# Shaping a nanobody against a DUF6894 protein

The target is a DUF6894 domain-containing protein from Alphaproteobacteria. Its site combines a helix with a neighbouring strand and a long loop.

Target sequence: MPHFYFHIFNDQDTIDREGLELPDFAAARKTAVSEARILAGESIRRGHLNLGHRIDIEDDAGKITPVAFRDAFTIEG

Starting nanobody: QVQLQESGGGLVQAGGSLRLSCAASGNIYGLIRMGWYRQAPGKEREFVAAILLSGVTDYADSVKGRFTISRDNAKNTVYLQMNSLKPEDTAVYYCASKSLDYWGQGTQVTVSS

Co-folded model of the target and the binder:
Amino acid sequence: MPHFYFHIFNDQDTIDREGLELPDFAAARKTAVSEARILAGESIRRGHLNLGHRIDIEDDAGKITPVAFRDAFTIEG
Amino acid sequence: QVQLQESGGGLVQAGGSLRLSCAASGNIYGLIRMGWYRQAPGKEREFVAAILLSGVTDYADSVKGRFTISRDNAKNTVYLQMNSLKPEDTAVYYCASKSLDYWGQGTQVTVSS
């Protein structure tokens, strides 16, 4: 089962040294989107949101795919 | 900054169950991945289970199907439900945010045959 790392770049950088086994990249991206939505929600509860914050998905080959908070949800208004 | 406090350990017969709790306090906004680790006497500390904010989980092969990790984000508490306990599960169990190097003091679990 593939291994993925989720590095979080918000108000502080959190480098994931342990990772998780997930079935494929689609599952990894779904996980990153879910984590980003929760983190964004916490930031909103404190009165701000930085849409440039992101989670970087690193796979076993070392490929990095960023998921920006702006890409985890839609904003209407 | 962050304090982690485990509870719920004890002595139980093989086949029994225990539920461990880990309460987090302090500046908890960085506690994205939480995990349980254990260390038996004379052995290295080993991974048991982890859970993300979203509820995504991972388990060591030795505990899959017997242990369940969960979290209550409103209470900042992580749980480990341990079923079908074996003498080999005897260890000090630690709650941790390993990436941020925050560790609890540990709680003893002893499984008698």

Every structure and binding effect here is predicted, and none is measured. Numbering runs sequentially along each chain, not by an antibody scheme.

At the start, the binder's CDR2 lies along the target helix, and its Ile32 rests on target Ile8 and Leu39. Binder Arg33, Tyr37 and Lys98 gather around Glu18 in the target loop. Each trial makes one or more swaps in the template, the best design so far.

## CDR2 and its flanking loops

Does Y29Q+S54K+K98Y damage the interface? Yes, predicted binding suffers greatly. In the template, binder Tyr29 lies against target Arg46, Ser54 hydrogen-bonds to target Glu35, and Lys98 touches target Glu18. The variant cannot be placed reliably, and no single swap can be blamed.

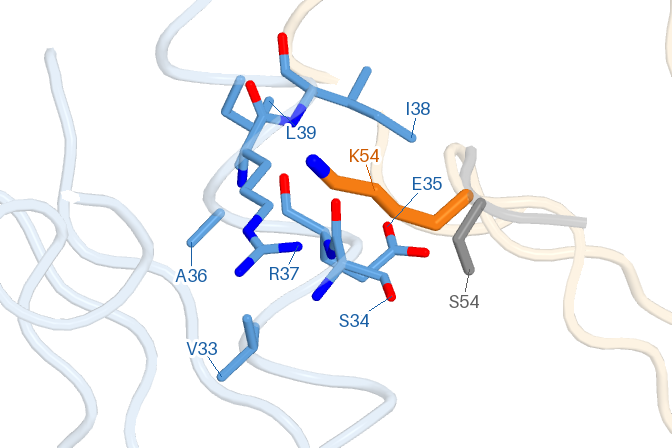
S54K on the earlier pose, near target Ser34, Glu35 and Ile38, with the old side chain gray, the new one orange and target residues blue. Dashes in these pictures mark polar contacts in a single prediction; only those that persist from model to model count as bonds in the text.

Should we keep L53F+S54G+S99G, cut it, or be indifferent? Cut it: computed binding is far worse. Binder Leu53 normally nestles against target Ile38 and Leu39, Ser54 meets target Ser34 and Glu35, and Ser99 grazes the target loop. No dependable pose emerges, perhaps because of the bulky ring or the flexible glycines.

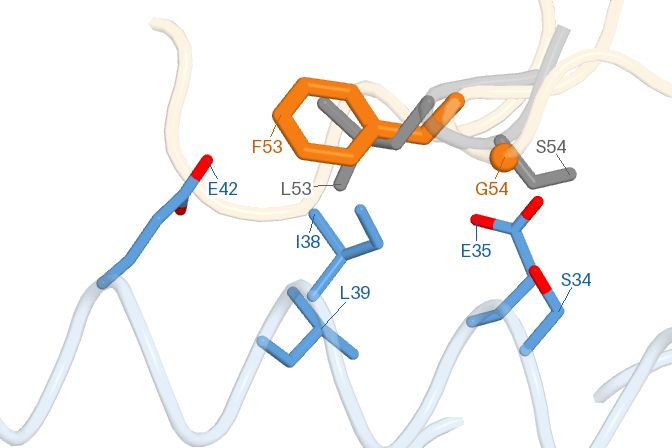
L53F+S54G beside target Ser34, Glu35, Ile38 and Leu39.

Is S54E+D58N affinity-enhancing, affinity-reducing or neutral? It is predicted to reduce affinity. The binder docks differently, and its Glu54 holds none of serine's helix contacts. Binder position 58 trades contact with target Leu20 for a hydrogen bond to the target's Gly19 backbone.

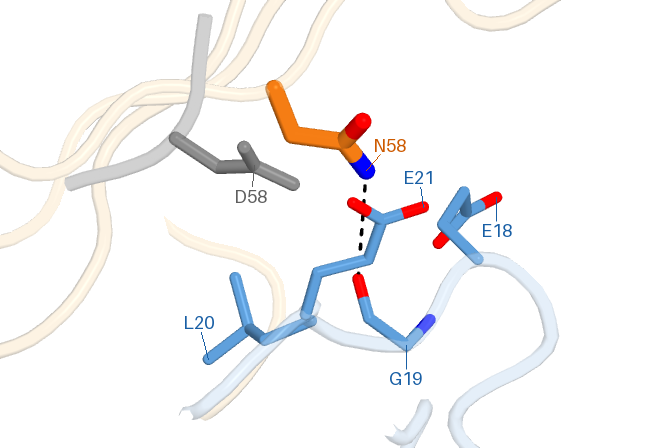
D58N beside target Gly19, Leu20 and Glu21.

Does S54D harm the interface? Yes, binding is expected to suffer badly. Where serine hydrogen-bonded to target Glu35, aspartate would bring two negative charges together, which may explain why no convincing pose forms.

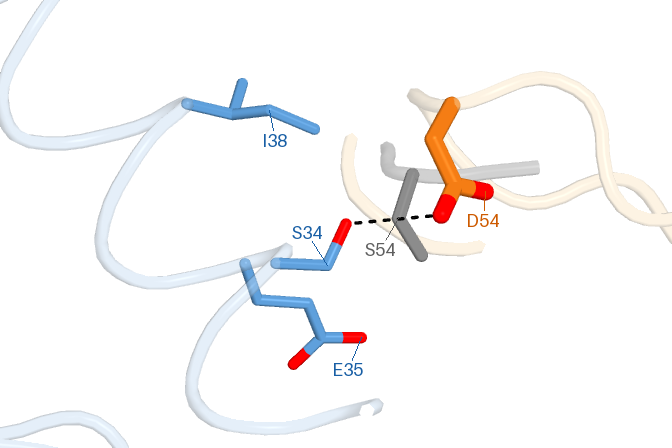
S54D beside target Ser34, Glu35 and Ile38.

What is your call on Y29M+V56T? Keep it: predicted binding improves, and this becomes the template. Binder Thr56 preserves valine's packing against target Thr31 and adds a hydrogen bond, as a similar shape bearing a hydroxyl can. Binder position 29 moves from target Arg46 to Glu42, while binder Ser54 gains packing against target Glu35. Either swap could be responsible.

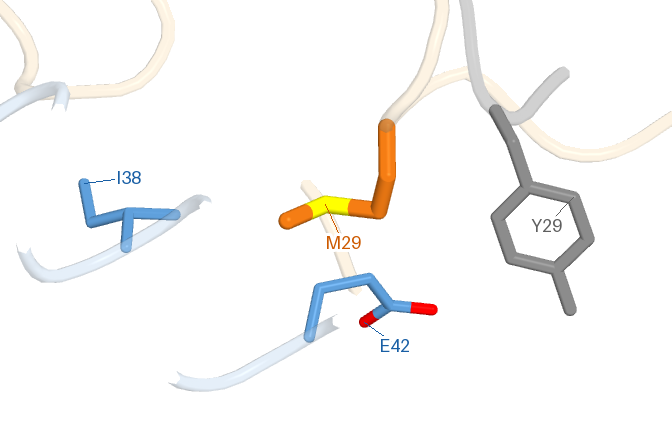
Y29M near target Ile38 and Glu42.

## Along the target loop

How would you classify D58W? It is strongly affinity-reducing in the prediction. The template's Asp58 lies against target Leu20 and Glu21 and hydrogen-bonds to the latter's backbone. Tryptophan leaves the pose unresolved, plausibly because its large ring cannot reproduce that polar fit.

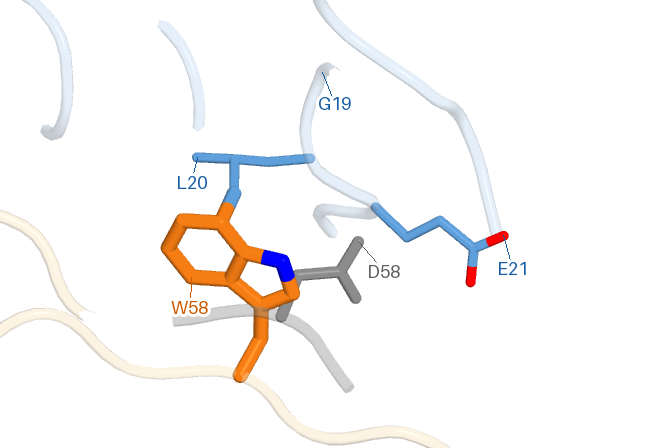
D58W beside target Gly19, Leu20 and Glu21.

Does D58E hurt the interface? Yes, modelled binding falls sharply. Binder Glu58 still touches target Leu20, but loses the backbone bond and brings its charge close to target Glu21. Binder Thr56 also loses its hydrogen bond. The charge is unchanged, so side-chain length seems to matter.

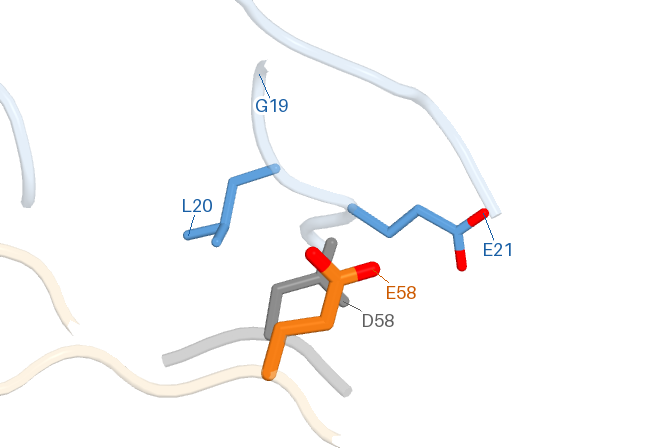
D58E beside target Gly19, Leu20 and Glu21.

Would you keep or cut I32Y+R33H+T57F? Cut it, since predicted binding is much worse. The swaps alter Ile32's hydrophobic contact, remove Arg33's salt bridge to target Glu18, and enlarge Thr57, which only brushes target Leu20. No trustworthy pose remains, and the effects cannot be separated.

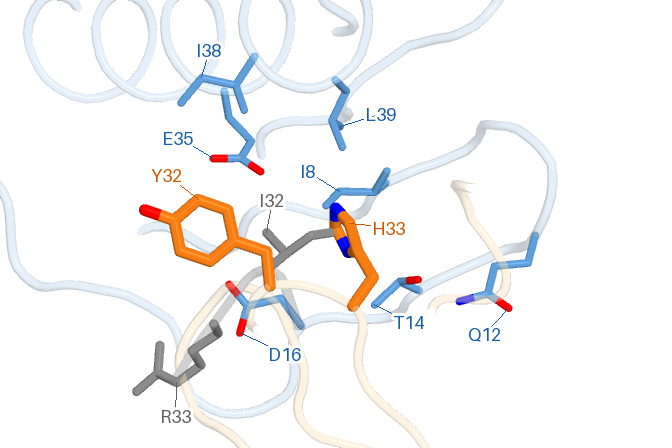
I32Y+R33H near target Ile8, Asp16 and Leu39.

## The helix face and its edge

Does L53H+L100S raise affinity, lower it, or leave it alone? It lowers predicted affinity greatly, and the binder finds no settled position. Binder Leu100 only skims target Gln12, so the likelier cause is polar histidine replacing leucine against target Ile38 and Leu39, though the pair cannot prove it.

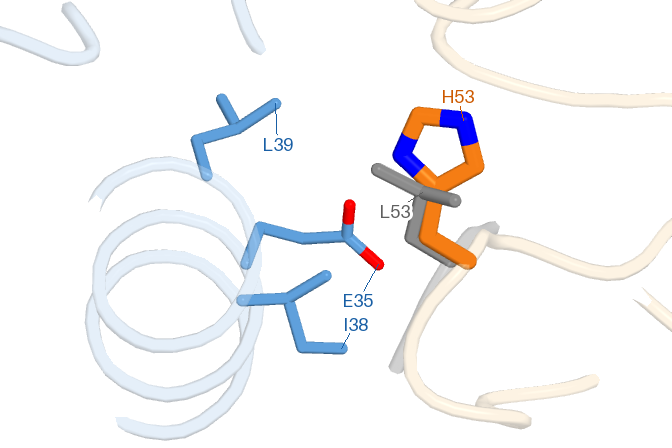
L53H beside target Glu35, Ile38 and Leu39.

Is T56I damaging? Yes, computed binding suffers heavily, with no reliable pose. Isoleucine cannot make threonine's hydrogen bond to target Thr31. Yet the starting valine docked without that bond, so extra bulk probably contributes.

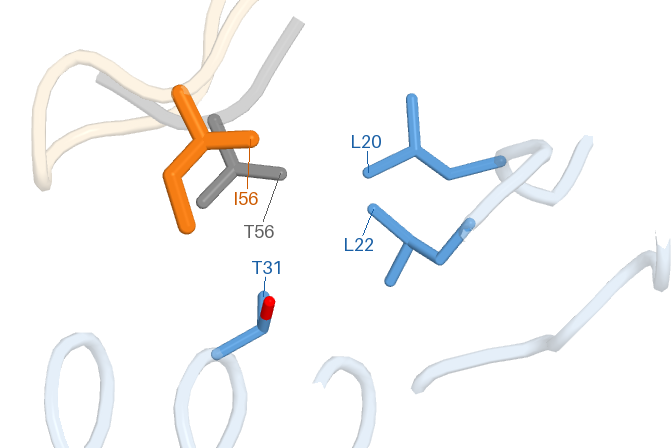
T56I near target Leu20, Leu22 and Thr31.

Keep, cut or indifferent for L53F? Cut: predicted binding worsens greatly, and the docking becomes uncertain. Phenylalanine is hydrophobic too, so the patch formed by target Ile38 and Leu39 apparently needs leucine's smaller, branched shape.

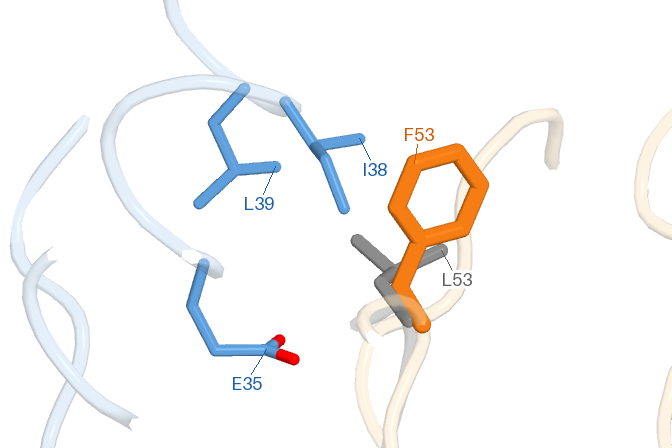
L53F on the earlier pose, beside target Glu35, Ile38 and Leu39.

Which category fits N27D+L53S+D58L? Affinity-reducing, by a wide predicted margin. Binder Asn27 has no lasting contact to lose, but Ser53 offers the target helix less hydrophobic surface, and Leu58's side chain cannot bond to the target's Glu21 backbone. Either loss might account for the lack of a clear pose.

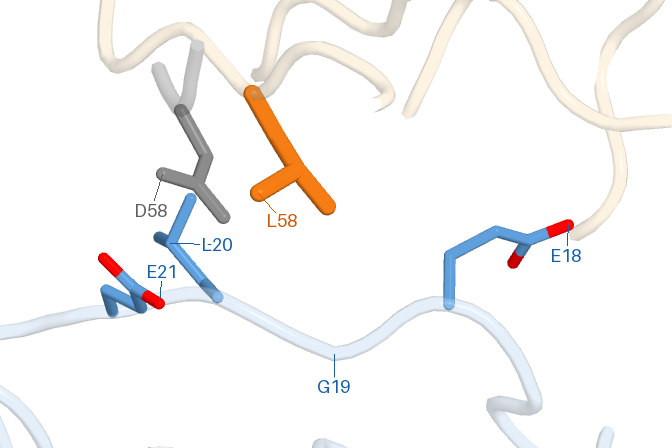
D58L beside target Gly19, Leu20 and Glu21.

Does L52T+S54F weaken the interface? Yes, binding is predicted to suffer severely, and no firm placement appears. Binder Leu52 spans target Leu20 and Glu35, linking loop and helix. Threonine may fall short there, while phenylalanine may crowd serine's place against target Ser34 and Glu35.

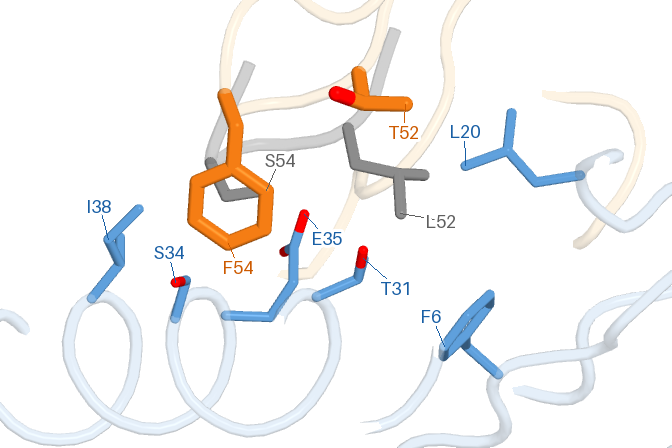
L52T+S54F near target Leu20, Ser34 and Glu35.

What should we do with L53Y+D58R? Cut it, as modelled binding is far poorer and the pose is undefined. Tyrosine puts another ring where leucine fitted the target helix, and arginine replaces the short aspartate at target Glu21. An opposite charge nearby evidently does not rescue this pair.

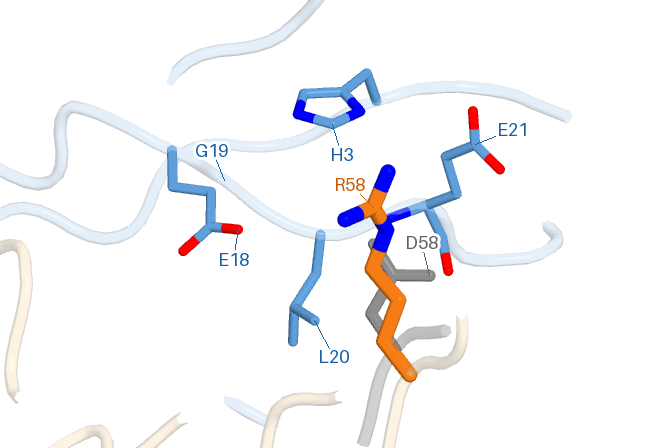
D58R near target Glu18, Leu20 and Glu21.

## Acidic residues of the loop and helix

Is R33W enhancing, reducing or neutral? It reduces predicted affinity steeply. Arginine forms a salt bridge with target Glu18 and hydrogen-bonds to the target's Gly19 backbone. Tryptophan instead leans on target Thr14 in a different pose, suggesting that arginine helps set the binder's orientation.

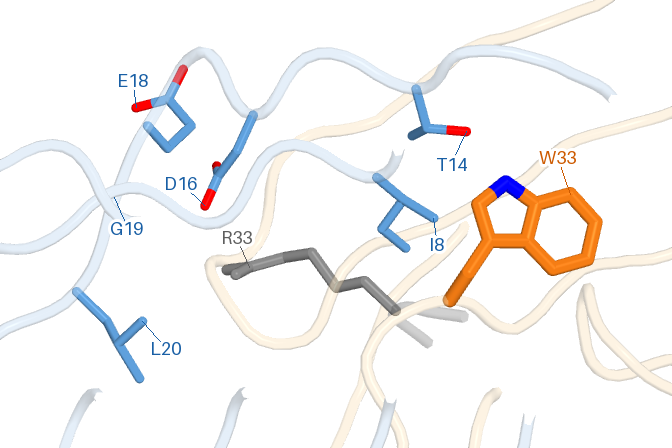
R33W near target Thr14, Glu18 and Gly19.

Does S54A damage the interface? No, it is predicted to benefit binding, and it joins the template. Alanine gives up the side-chain hydrogen bond to target Glu35 but keeps the backbone one, along with packing against target Ser34 and Glu35. No new contact explains the gain. Perhaps a methyl group is easier to bury here than a hydroxyl.

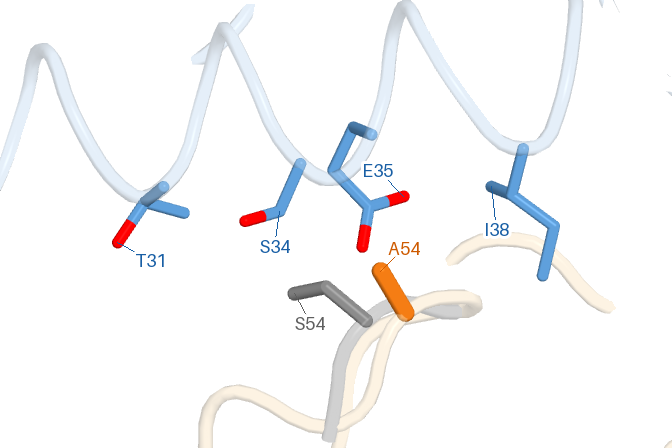
S54A beside target Ser34, Glu35 and Ile38.

Would you retain R33Y+D58K or drop it? Drop it: computed binding is much weaker. Binder Tyr33 bonds to target Asp16 in place of Glu18 and Gly19, while Lys58 keeps target Leu20 but lets go of Glu21. The pose shifts, and binder Thr56 parts from target Thr31.

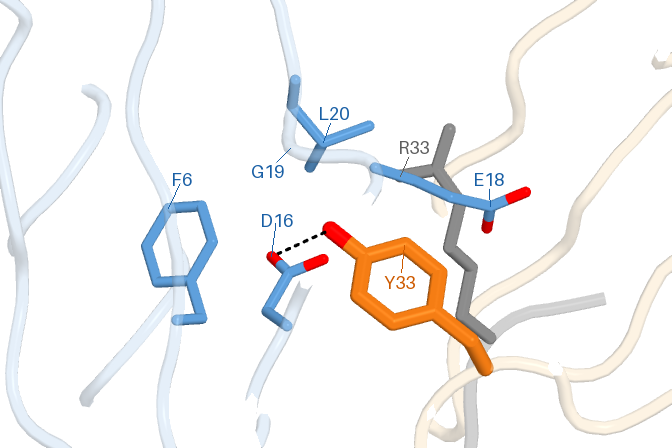
R33Y near target Asp16, Glu18 and Gly19.

How would you categorise M29Y+G30D+S99N? It is predicted to enhance affinity, and it becomes the template. Binder Met29 and Gly30 have no consistent contacts by this stage, whereas Tyr29 rests on target Leu39 and Asp30 hydrogen-bonds to target Gln12.

Where serine only grazed the loop, binder Asn99 bonds to the backbone of target Ile15 and Arg17 and lies against target Asp16 and Arg17. Binder Leu100 also takes over from Lys98 against target Glu18. The broader contact plausibly helps, but the credit belongs to the swaps as a group.

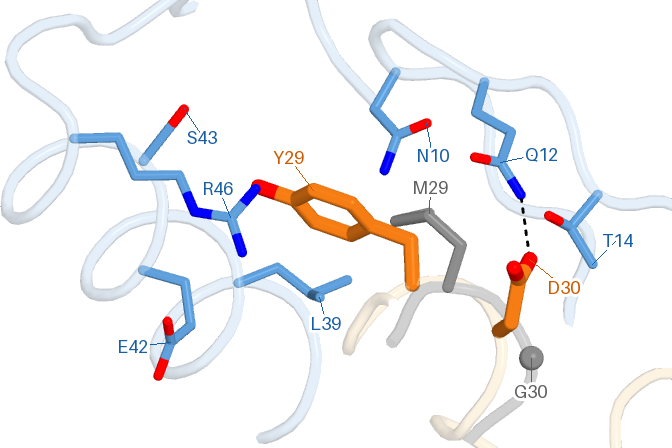
M29Y+G30D near target Gln12, Leu39 and Glu42.

Does L53P+A54S+N99G impair the interface? Yes, predicted binding drops greatly, and no credible pose remains. Proline lacks the backbone NH with which binder Leu53 bonds to target Glu35, and glycine removes Asn99's side chain from the target loop. Serine at binder position 54 docked in earlier templates, so it seems the least likely cause.

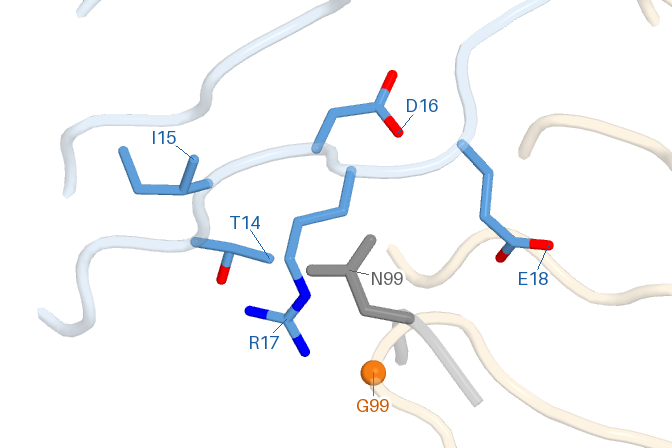
N99G on the earlier pose, beside target Ile15, Asp16 and Arg17.

## The whole interface

The best design carries G30D+S54A+V56T+S99N, with position 29 back at its original tyrosine. Its predicted binding is far better than the starting design's, and its interface is modelled with confidence.

Final sequence: QVQLQESGGGLVQAGGSLRLSCAASGNIYDLIRMGWYRQAPGKEREFVAAILLAGTTDYADSVKGRFTISRDNAKNTVYLQMNSLKPEDTAVYYCASKNLDYWGQGTQVTVSS

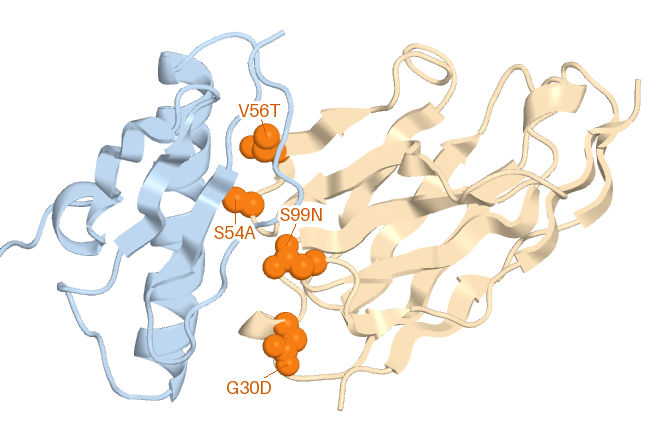
The final complex, with the target pale blue, the binder pale orange and side chains that differ from the start as orange spheres.

So what does this target want? Along its helix, the predictions favor closely fitted binder side chains: leucines at 52 and 53, a small alanine at 54, and threonine at 56 facing target Thr31. The binder backbone at 53 and 54 bonds to target Glu35, while Ile32 and Tyr29 cover target Leu39.

Along its loop, they favor binder Arg33 paired with target Glu18, supported by binder Tyr37, and a short Asp58 reaching the target backbone. The binder's polar Asp30 and Asn99 extend the hydrogen bonding, though they are supported only as a group with Tyr29, and its Asp101 forms a salt bridge with target Arg17.

The predictions argue against rings at binder positions 33 and 53, charge or bulk at 54, a larger hydrophobic residue at 56, and even a slightly longer acid at 58.